The target is a bacterial HD domain protein.

Target sequence: MLSYNEQFQIALELAVEKHKNQTDKAGNPYILHPLHVMENVNSKEGKIVAILHDIIEDTDVTEDYLLKIGLSKRIVDAVVALTRSKDMDYQEYIKNLSSNPLAKEVKLADLEHNMDLKRLPTLEEKDLDRNRKYQIAYHYLINNK

Starting minibinder sequence: MTEEEEKEEKQFKKILEFLEEKFEKYEKKKREGKTSDDEDEEFKLFAKAFLRVFKKQLEKNPKFTEPAEMVKKLEELIKN

Co-folded model of the target and the binder:
Amino acid sequence: MLSYNEQFQIALELAVEKHKNQTDKAGNPYILHPLHVMENVNSKEGKIVAILHDIIEDTDVTEDYLLKIGLSKRIVDAVVALTRSKDMDYQEYIKNLSSNPLAKEVKLADLEHNMDLKRLPTLEEKDLDRNRKYQIAYHYLINNK
Amino acid sequence: MTEEEEKEEKQFKKILEFLEEKFEKYEKKKREGKTSDDEDEEFKLFAKAFLRVFKKQLEKNPKFTEPAEMVKKLEELIKN
């Protein structure tokens, strides 16, 4: 069974490798997003989940692979809960993940980061629409336990 | 230098900028005596993880030497 430190090391190395050719809307390396989310998460396991929170959604990494490399089921279940399928309604996705405490902690930090409109080089109407969606999700999560 | 090596190098430069800012903030807080033992241990873990990342990058592309200074800083922090 891997220690917390070993799991953190493995998670970080995997995220750097798998996100290495991905960029965000502003053209910055995508890996900076999970790192920023991790900085705003308090629990130790939540930091690992934050590092990995987009890895199933945005890379070829699977739930089975995360288990095989030694990540705990608790961490992997939270990463899976944070993974939105293409056909899933966004507010339904938020409702489903809200029952997982680690996923909820990480999604709140993720939403806080994504709602920061100052990060965008330009501001378009679709950015405001997306921000409205994030605000609804954020208030749902903080008000529903 | 290949096109892919140039892309990877640009990404690592941005990661280095992020780490330099984080390192500077931590060092200032530590010099001021404002870090807890838990914060110090967390930063050592973070440093060890990125040290391995940068060492692998330097082995893969030894011509890109910009991470080498950060590697030295991280190694010294871990020793203390």

Every structure and binding outcome here comes from computation, not measurement.

Q: Binder Glu42, in helix 2, only grazes target Lys47. What does E42F do?

A: Predicted binding is improved, and this candidate becomes the incumbent. Phe42 rests against target Phe8, Met38 and Lys47, and binder Phe46 also reaches Phe8. The ring probably covers a nonpolar patch that glutamate suits poorly.

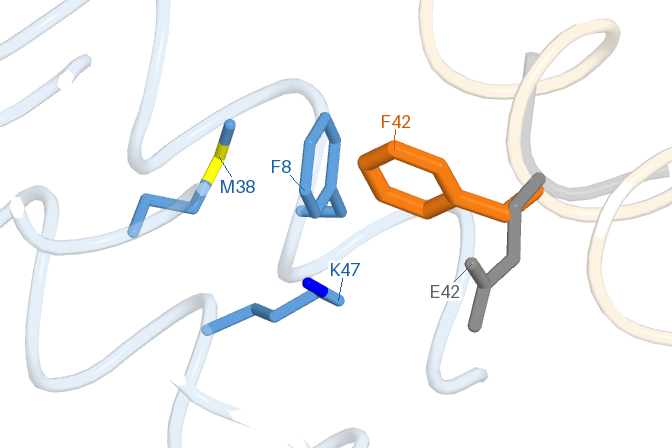
E42F is shown with the old side chain gray, the new one orange, and target Phe8, Met38 and Lys47 blue. In every panel, a dashed line is a polar contact in that particular model; only those that persist from model to model count as bonds in the text.

Q: Binder Glu8, in helix 1, lies near the like-charged target Glu17, while binder Asp37 has no lasting contact. How does E8L+D37K fare?

A: The pair is predicted to be beneficial and is carried forward. Leu8 brushes target Lys20, Lys37 finds no partner, and binder Ile15 gains target Pro29. Relieved charge repulsion may help, though neither mutation is tested alone.

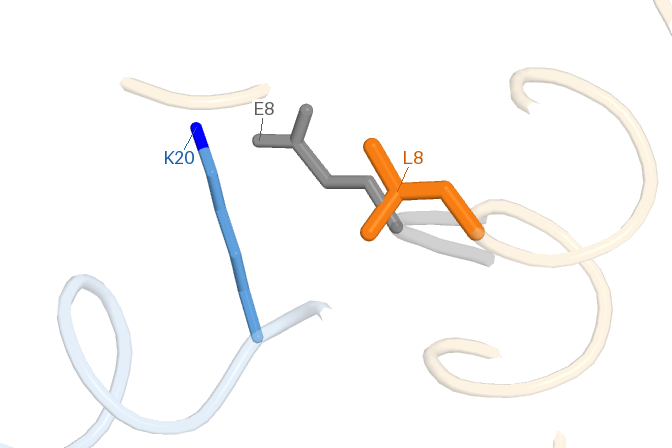
E8L is shown beside target Lys20.

Q: Binder Phe18 lies against target Leu32, Leu35 and His36, and binder Phe50 against Leu12 and Leu35. What follows from F18L+F50Y?

A: Predicted binding is sharply reduced, so the incumbent stays. Leu18 loses His36 and Tyr50 loses Leu35. A smaller side chain and an added hydroxyl may each fit this largely hydrophobic surface less well.

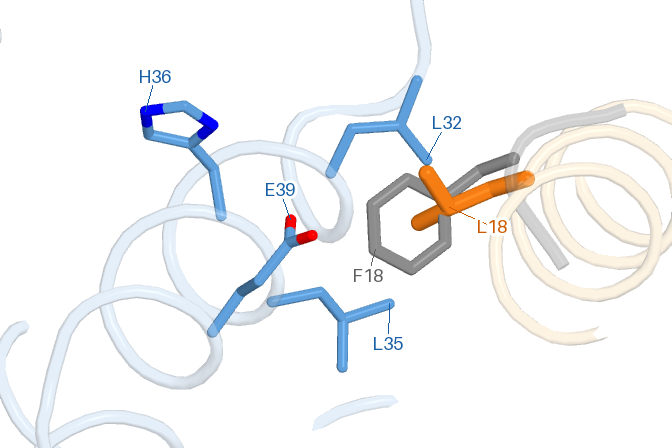
F18L is shown with target Leu32, Leu35, His36 and Glu39.

Q: Binder Ala49 sits against target Phe8, and its backbone hydrogen-bonds to Gln9. What does A49F do?

A: It is predicted to be severely damaging and is dropped. Phe49 meets target Leu12, Glu13 and Val16 instead, while binder Phe50 loses Leu12 and Leu35. The bulky ring probably crowds out its neighbor.

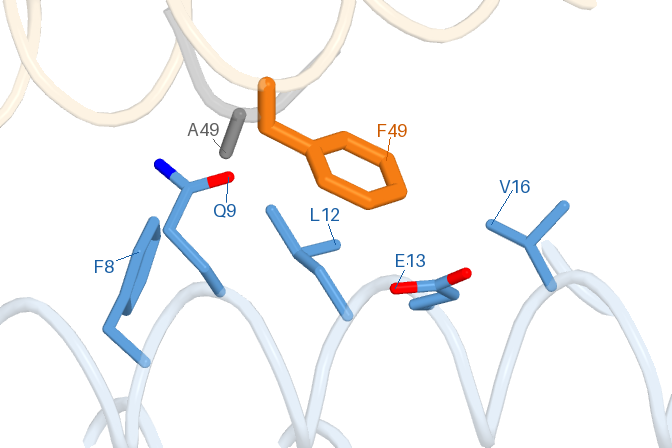
A49F is shown with target Phe8, Gln9, Leu12, Glu13 and Val16.

Q: Binder Glu17, in helix 1, makes no consistent target contact. How does E17D compare with the incumbent?

A: Predicted binding is unchanged, and the incumbent stands. Asp17 keeps the charge and likewise has no partner.

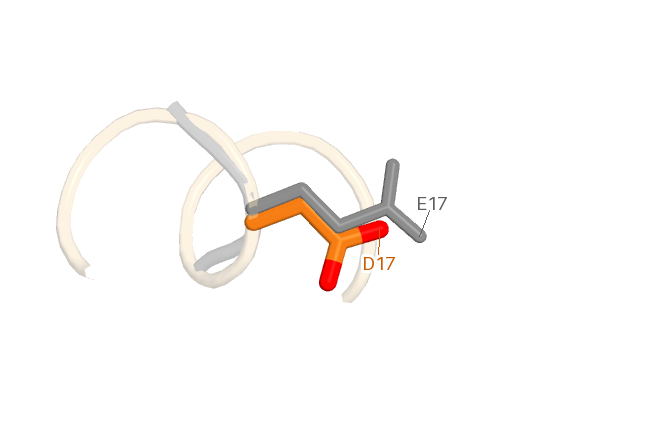
E17D is shown, with no target residue near enough to draw.

Q: Binder Phe12 skims target Val16, while binder Phe18 covers Leu32, Leu35 and His36. What about F12H+F18L?

A: This candidate is predicted to be deleterious and is set aside. His12 makes no stable contact, and Leu18 retains only Leu32. Another setback involving F18L suggests that the ring at 18 matters, without isolating it.

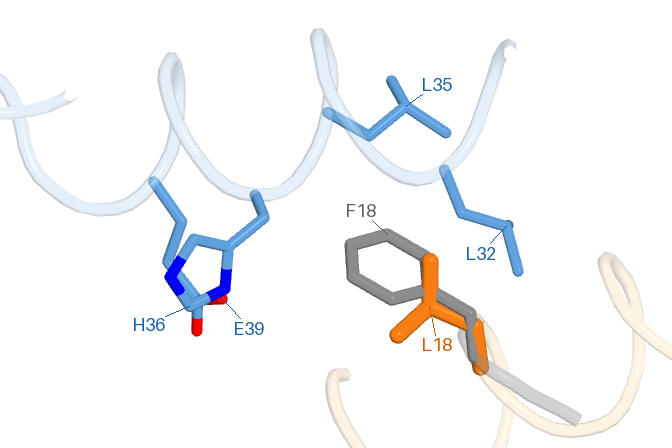
F18L appears beside target Leu32, Leu35, His36 and Glu39.

Q: Binder Gln11 leans on Pro29 in a target loop. What is the effect of Q11N?

A: It is predicted to be neutral and is not adopted. The shorter Asn11 keeps Pro29 and hydrogen-bonds to the backbone of target Lys20, so an extra bond need not bring a gain.

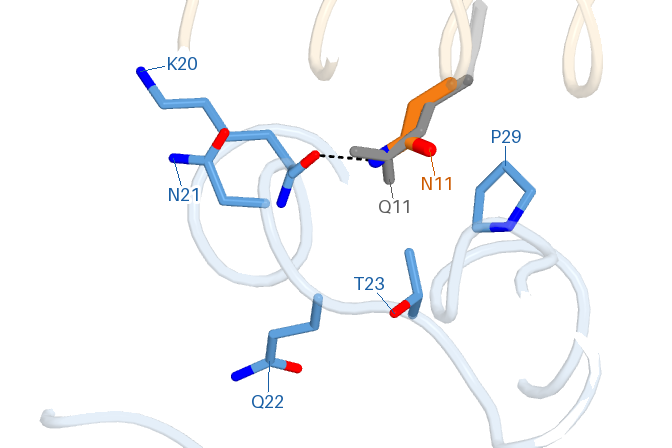
Q11N is shown with target Lys20, Asn21, Gln22, Thr23 and Pro29.

Q: Binder Lys14 touches target Pro29, while binder Arg52 contacts Gln9 and forms a salt bridge with Glu13. How does K14M+R52S fare?

A: Predicted binding is reduced, and neither mutation is kept. Met14 spreads over target Asn28, Pro29 and Leu32, and Ser52 hydrogen-bonds to Gln9 and Glu13, but binder Ile15 loses Pro29. Disturbed packing may outweigh the new contacts, and either mutation could be responsible.

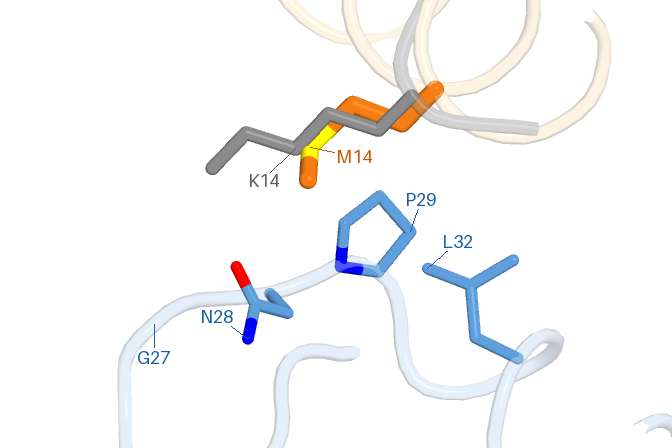
K14M is shown with target Gly27, Asn28, Pro29 and Leu32.

Q: Binder Phe12 has only a glancing contact with target Val16. What does F12Q do?

A: It is predicted to be tolerated, leaving the incumbent in place. Gln12 has no regular partner, and binder Lys60 loses its salt bridge to target Glu17. The ring at 12 apparently contributes little.

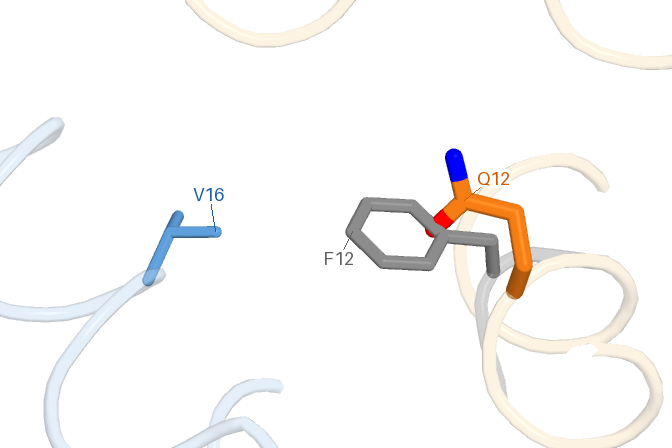
F12Q is shown beside target Val16.

Q: Binder Leu45 nestles against target Tyr4, Asn5 and Phe8, and binder Lys14 against Pro29. What follows from K14M+L45R?

A: The pair is predicted to be strongly deleterious and is discarded. Met14 adds target Asn28. Arg45 keeps leucine's partners and hydrogen-bonds to Asn5, but approaches target Lys44, while binder Arg52 loses its salt bridge. Positive charge beside a lysine, on a largely aromatic patch, is a plausible cost, although K14M may contribute.

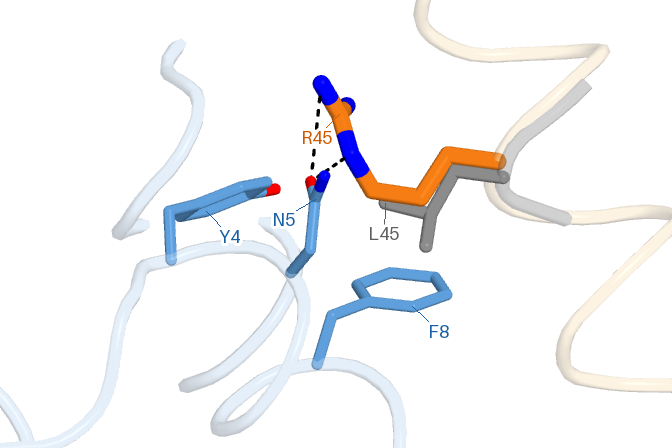
L45R is shown with target Tyr4, Asn5 and Phe8.

Q: Binder Phe42 contacts target Phe8, Met38 and Lys47, and binder Phe50 contacts Leu12 and Leu35. What about F42L+F50Y?

A: Predicted binding is greatly reduced, and the incumbent holds. Leu42 retains only Lys47, while Tyr50 keeps both leucines. Uncovering Phe8 and Met38 probably hurts, as may placing a hydroxyl among nonpolar groups.

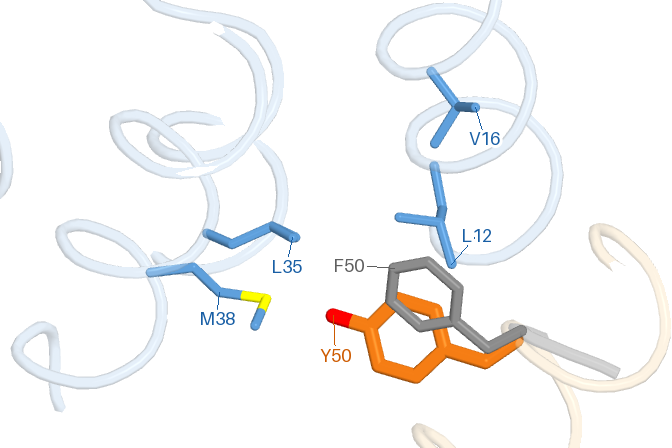
F50Y is shown with target Leu12, Val16, Leu35 and Met38.

Q: Binder Lys22, in helix 1, forms a salt bridge with target Glu39. How does K22F fare?

A: Predicted binding is unchanged, so lysine stays. Phe22 lies against Glu39 while binder Lys25 takes over the salt bridge, which may compensate.

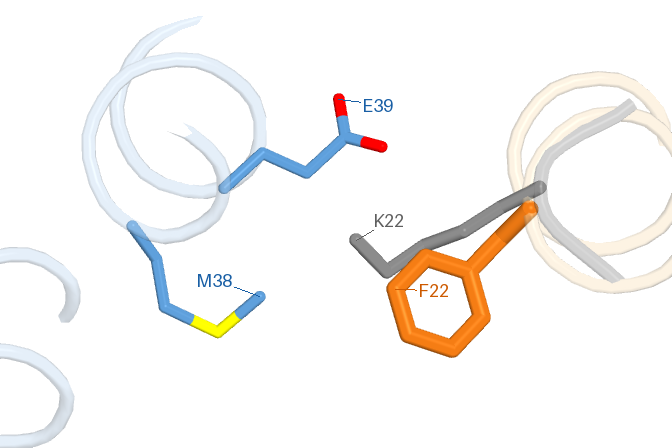
K22F is shown with target Met38 and Glu39.

Q: Binder Glu4, early in helix 1, has no persistent target contact. What does E4K do?

A: The charge reversal is predicted to be neutral and is not retained. Lys4 also engages nothing, suggesting a peripheral position.

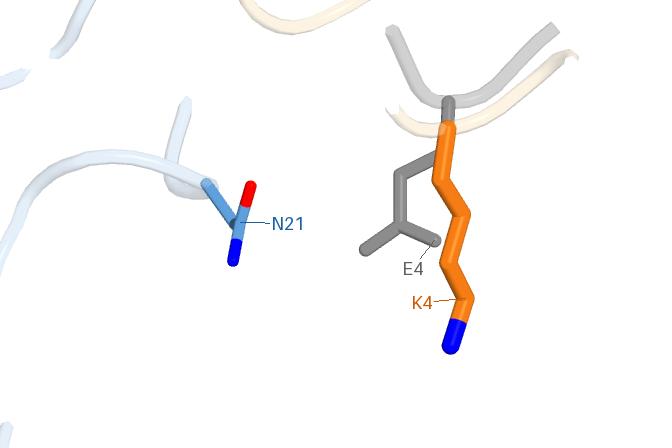
E4K is shown with target Asn21.

Q: Binder Phe12 grazes target Val16, while binder Lys60 pairs with target Glu17 near the like-charged Lys20. What comes of F12L+K60R?

A: The pair is predicted to be tolerated but does not displace the incumbent. Leu12 has no lasting contact. Arg60 keeps the salt bridge and avoids Lys20, with no evident benefit.

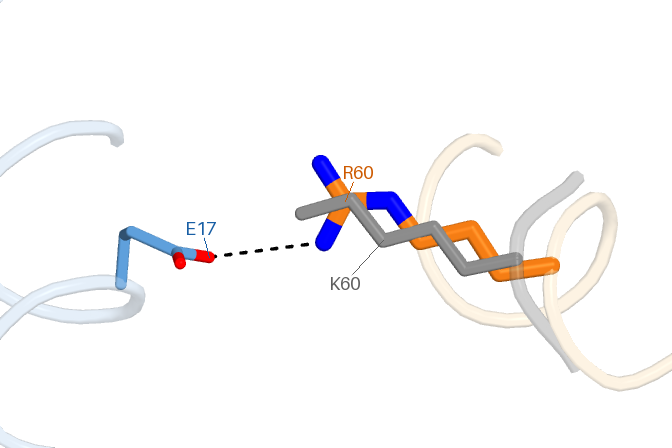
K60R is shown beside target Glu17.

Q: Binder Lys14 rests on target Pro29, while Asn61, in a binder loop, has no regular partner. How does K14L+N61Y fare?

A: This candidate is predicted to be advantageous and becomes the incumbent. Leu14 keeps Pro29, and Tyr61 hydrogen-bonds to target Lys20. Binder Phe54 and Gln57 gain target Val16 and Glu17 respectively, although binder Phe50 loses Leu35 and Arg52 its salt bridge. Leucine may suit proline's nonpolar ring, and tyrosine offers longer reach, but their effects cannot be separated.

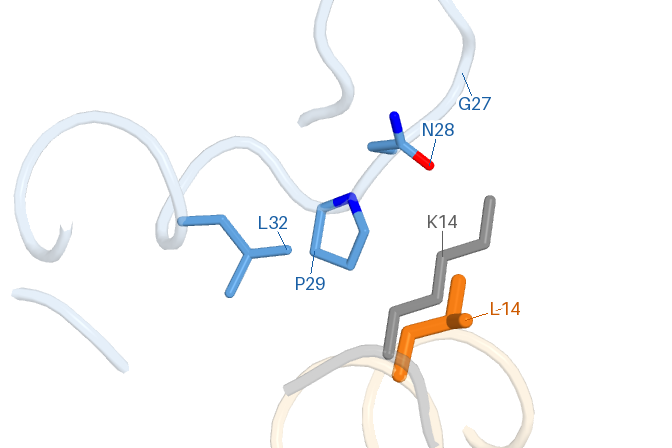
K14L is shown with target Gly27, Asn28, Pro29 and Leu32.

Q: Binder Arg52 now lies against target Gln9, and binder Phe54 against Val16. What does R52Q+F54A do?

A: Predicted binding is unchanged, and the incumbent remains. Gln52 just brushes Gln9, Ala54 loses contact, and binder Phe50 regains target Leu35. Either the lost contacts matter little or the regained one offsets them.

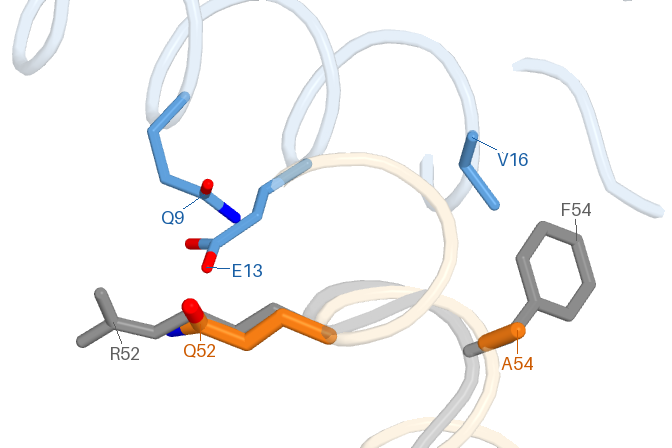
R52Q+F54A is shown with target Gln9, Glu13 and Val16.

Q: Binder Lys22 lies along target Glu39 in a salt bridge, and binder Phe50 touches Leu12. What follows from K22P+F50M?

A: The pair is predicted to be damaging and is rejected. Pro22 touches Glu39 without the bridge, and Met50 keeps Leu12. Despite some gains elsewhere, binder Phe54, Gln57 and Tyr61 lose target interactions. Proline may distort helix 1, and flexible methionine may replace the ring poorly.

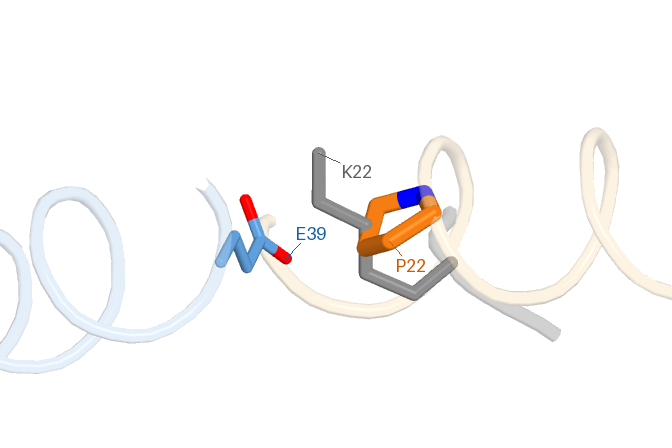
K22P is shown beside target Glu39.

The best design carries E8L+K14L+D37K+E42F+N61Y. Its interface is confidently modelled, and its predicted binding is greatly improved over the start.

Final sequence: MTEEEEKLEKQFKLILEFLEEKFEKYEKKKREGKTSKDEDEFFKLFAKAFLRVFKKQLEKYPKFTEPAEMVKKLEELIKN

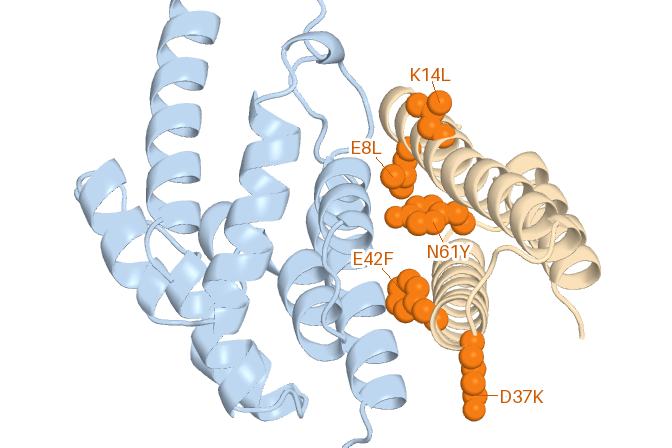
The final complex is shown with the target pale blue, the binder pale orange, and side chains that differ from the start as orange spheres.

The predictions favor a hydrophobic binder face over target Phe8, Leu12, Leu32, Leu35 and Met38. Phenylalanine at binder position 42 and a small alanine at 49 have the clearest support, from single mutations. Paired mutations suggest keeping binder Phe18, Leu45 and Phe50, and favor leucines at 8 and 14 with tyrosine at 61, around target Lys20 and Pro29. Binder positions 4, 11, 12 and 17 appear permissive, and 22, 52 and 54 accept some substitutions.

The predictions disfavor bulk at binder position 49 and, less certainly, smaller side chains at 18 or 42, positive charge at 45, tyrosine or methionine at 50, methionine at 14 and proline at 22. Overall, they favor well-fitted nonpolar packing more consistently than any single hydrogen bond or salt bridge.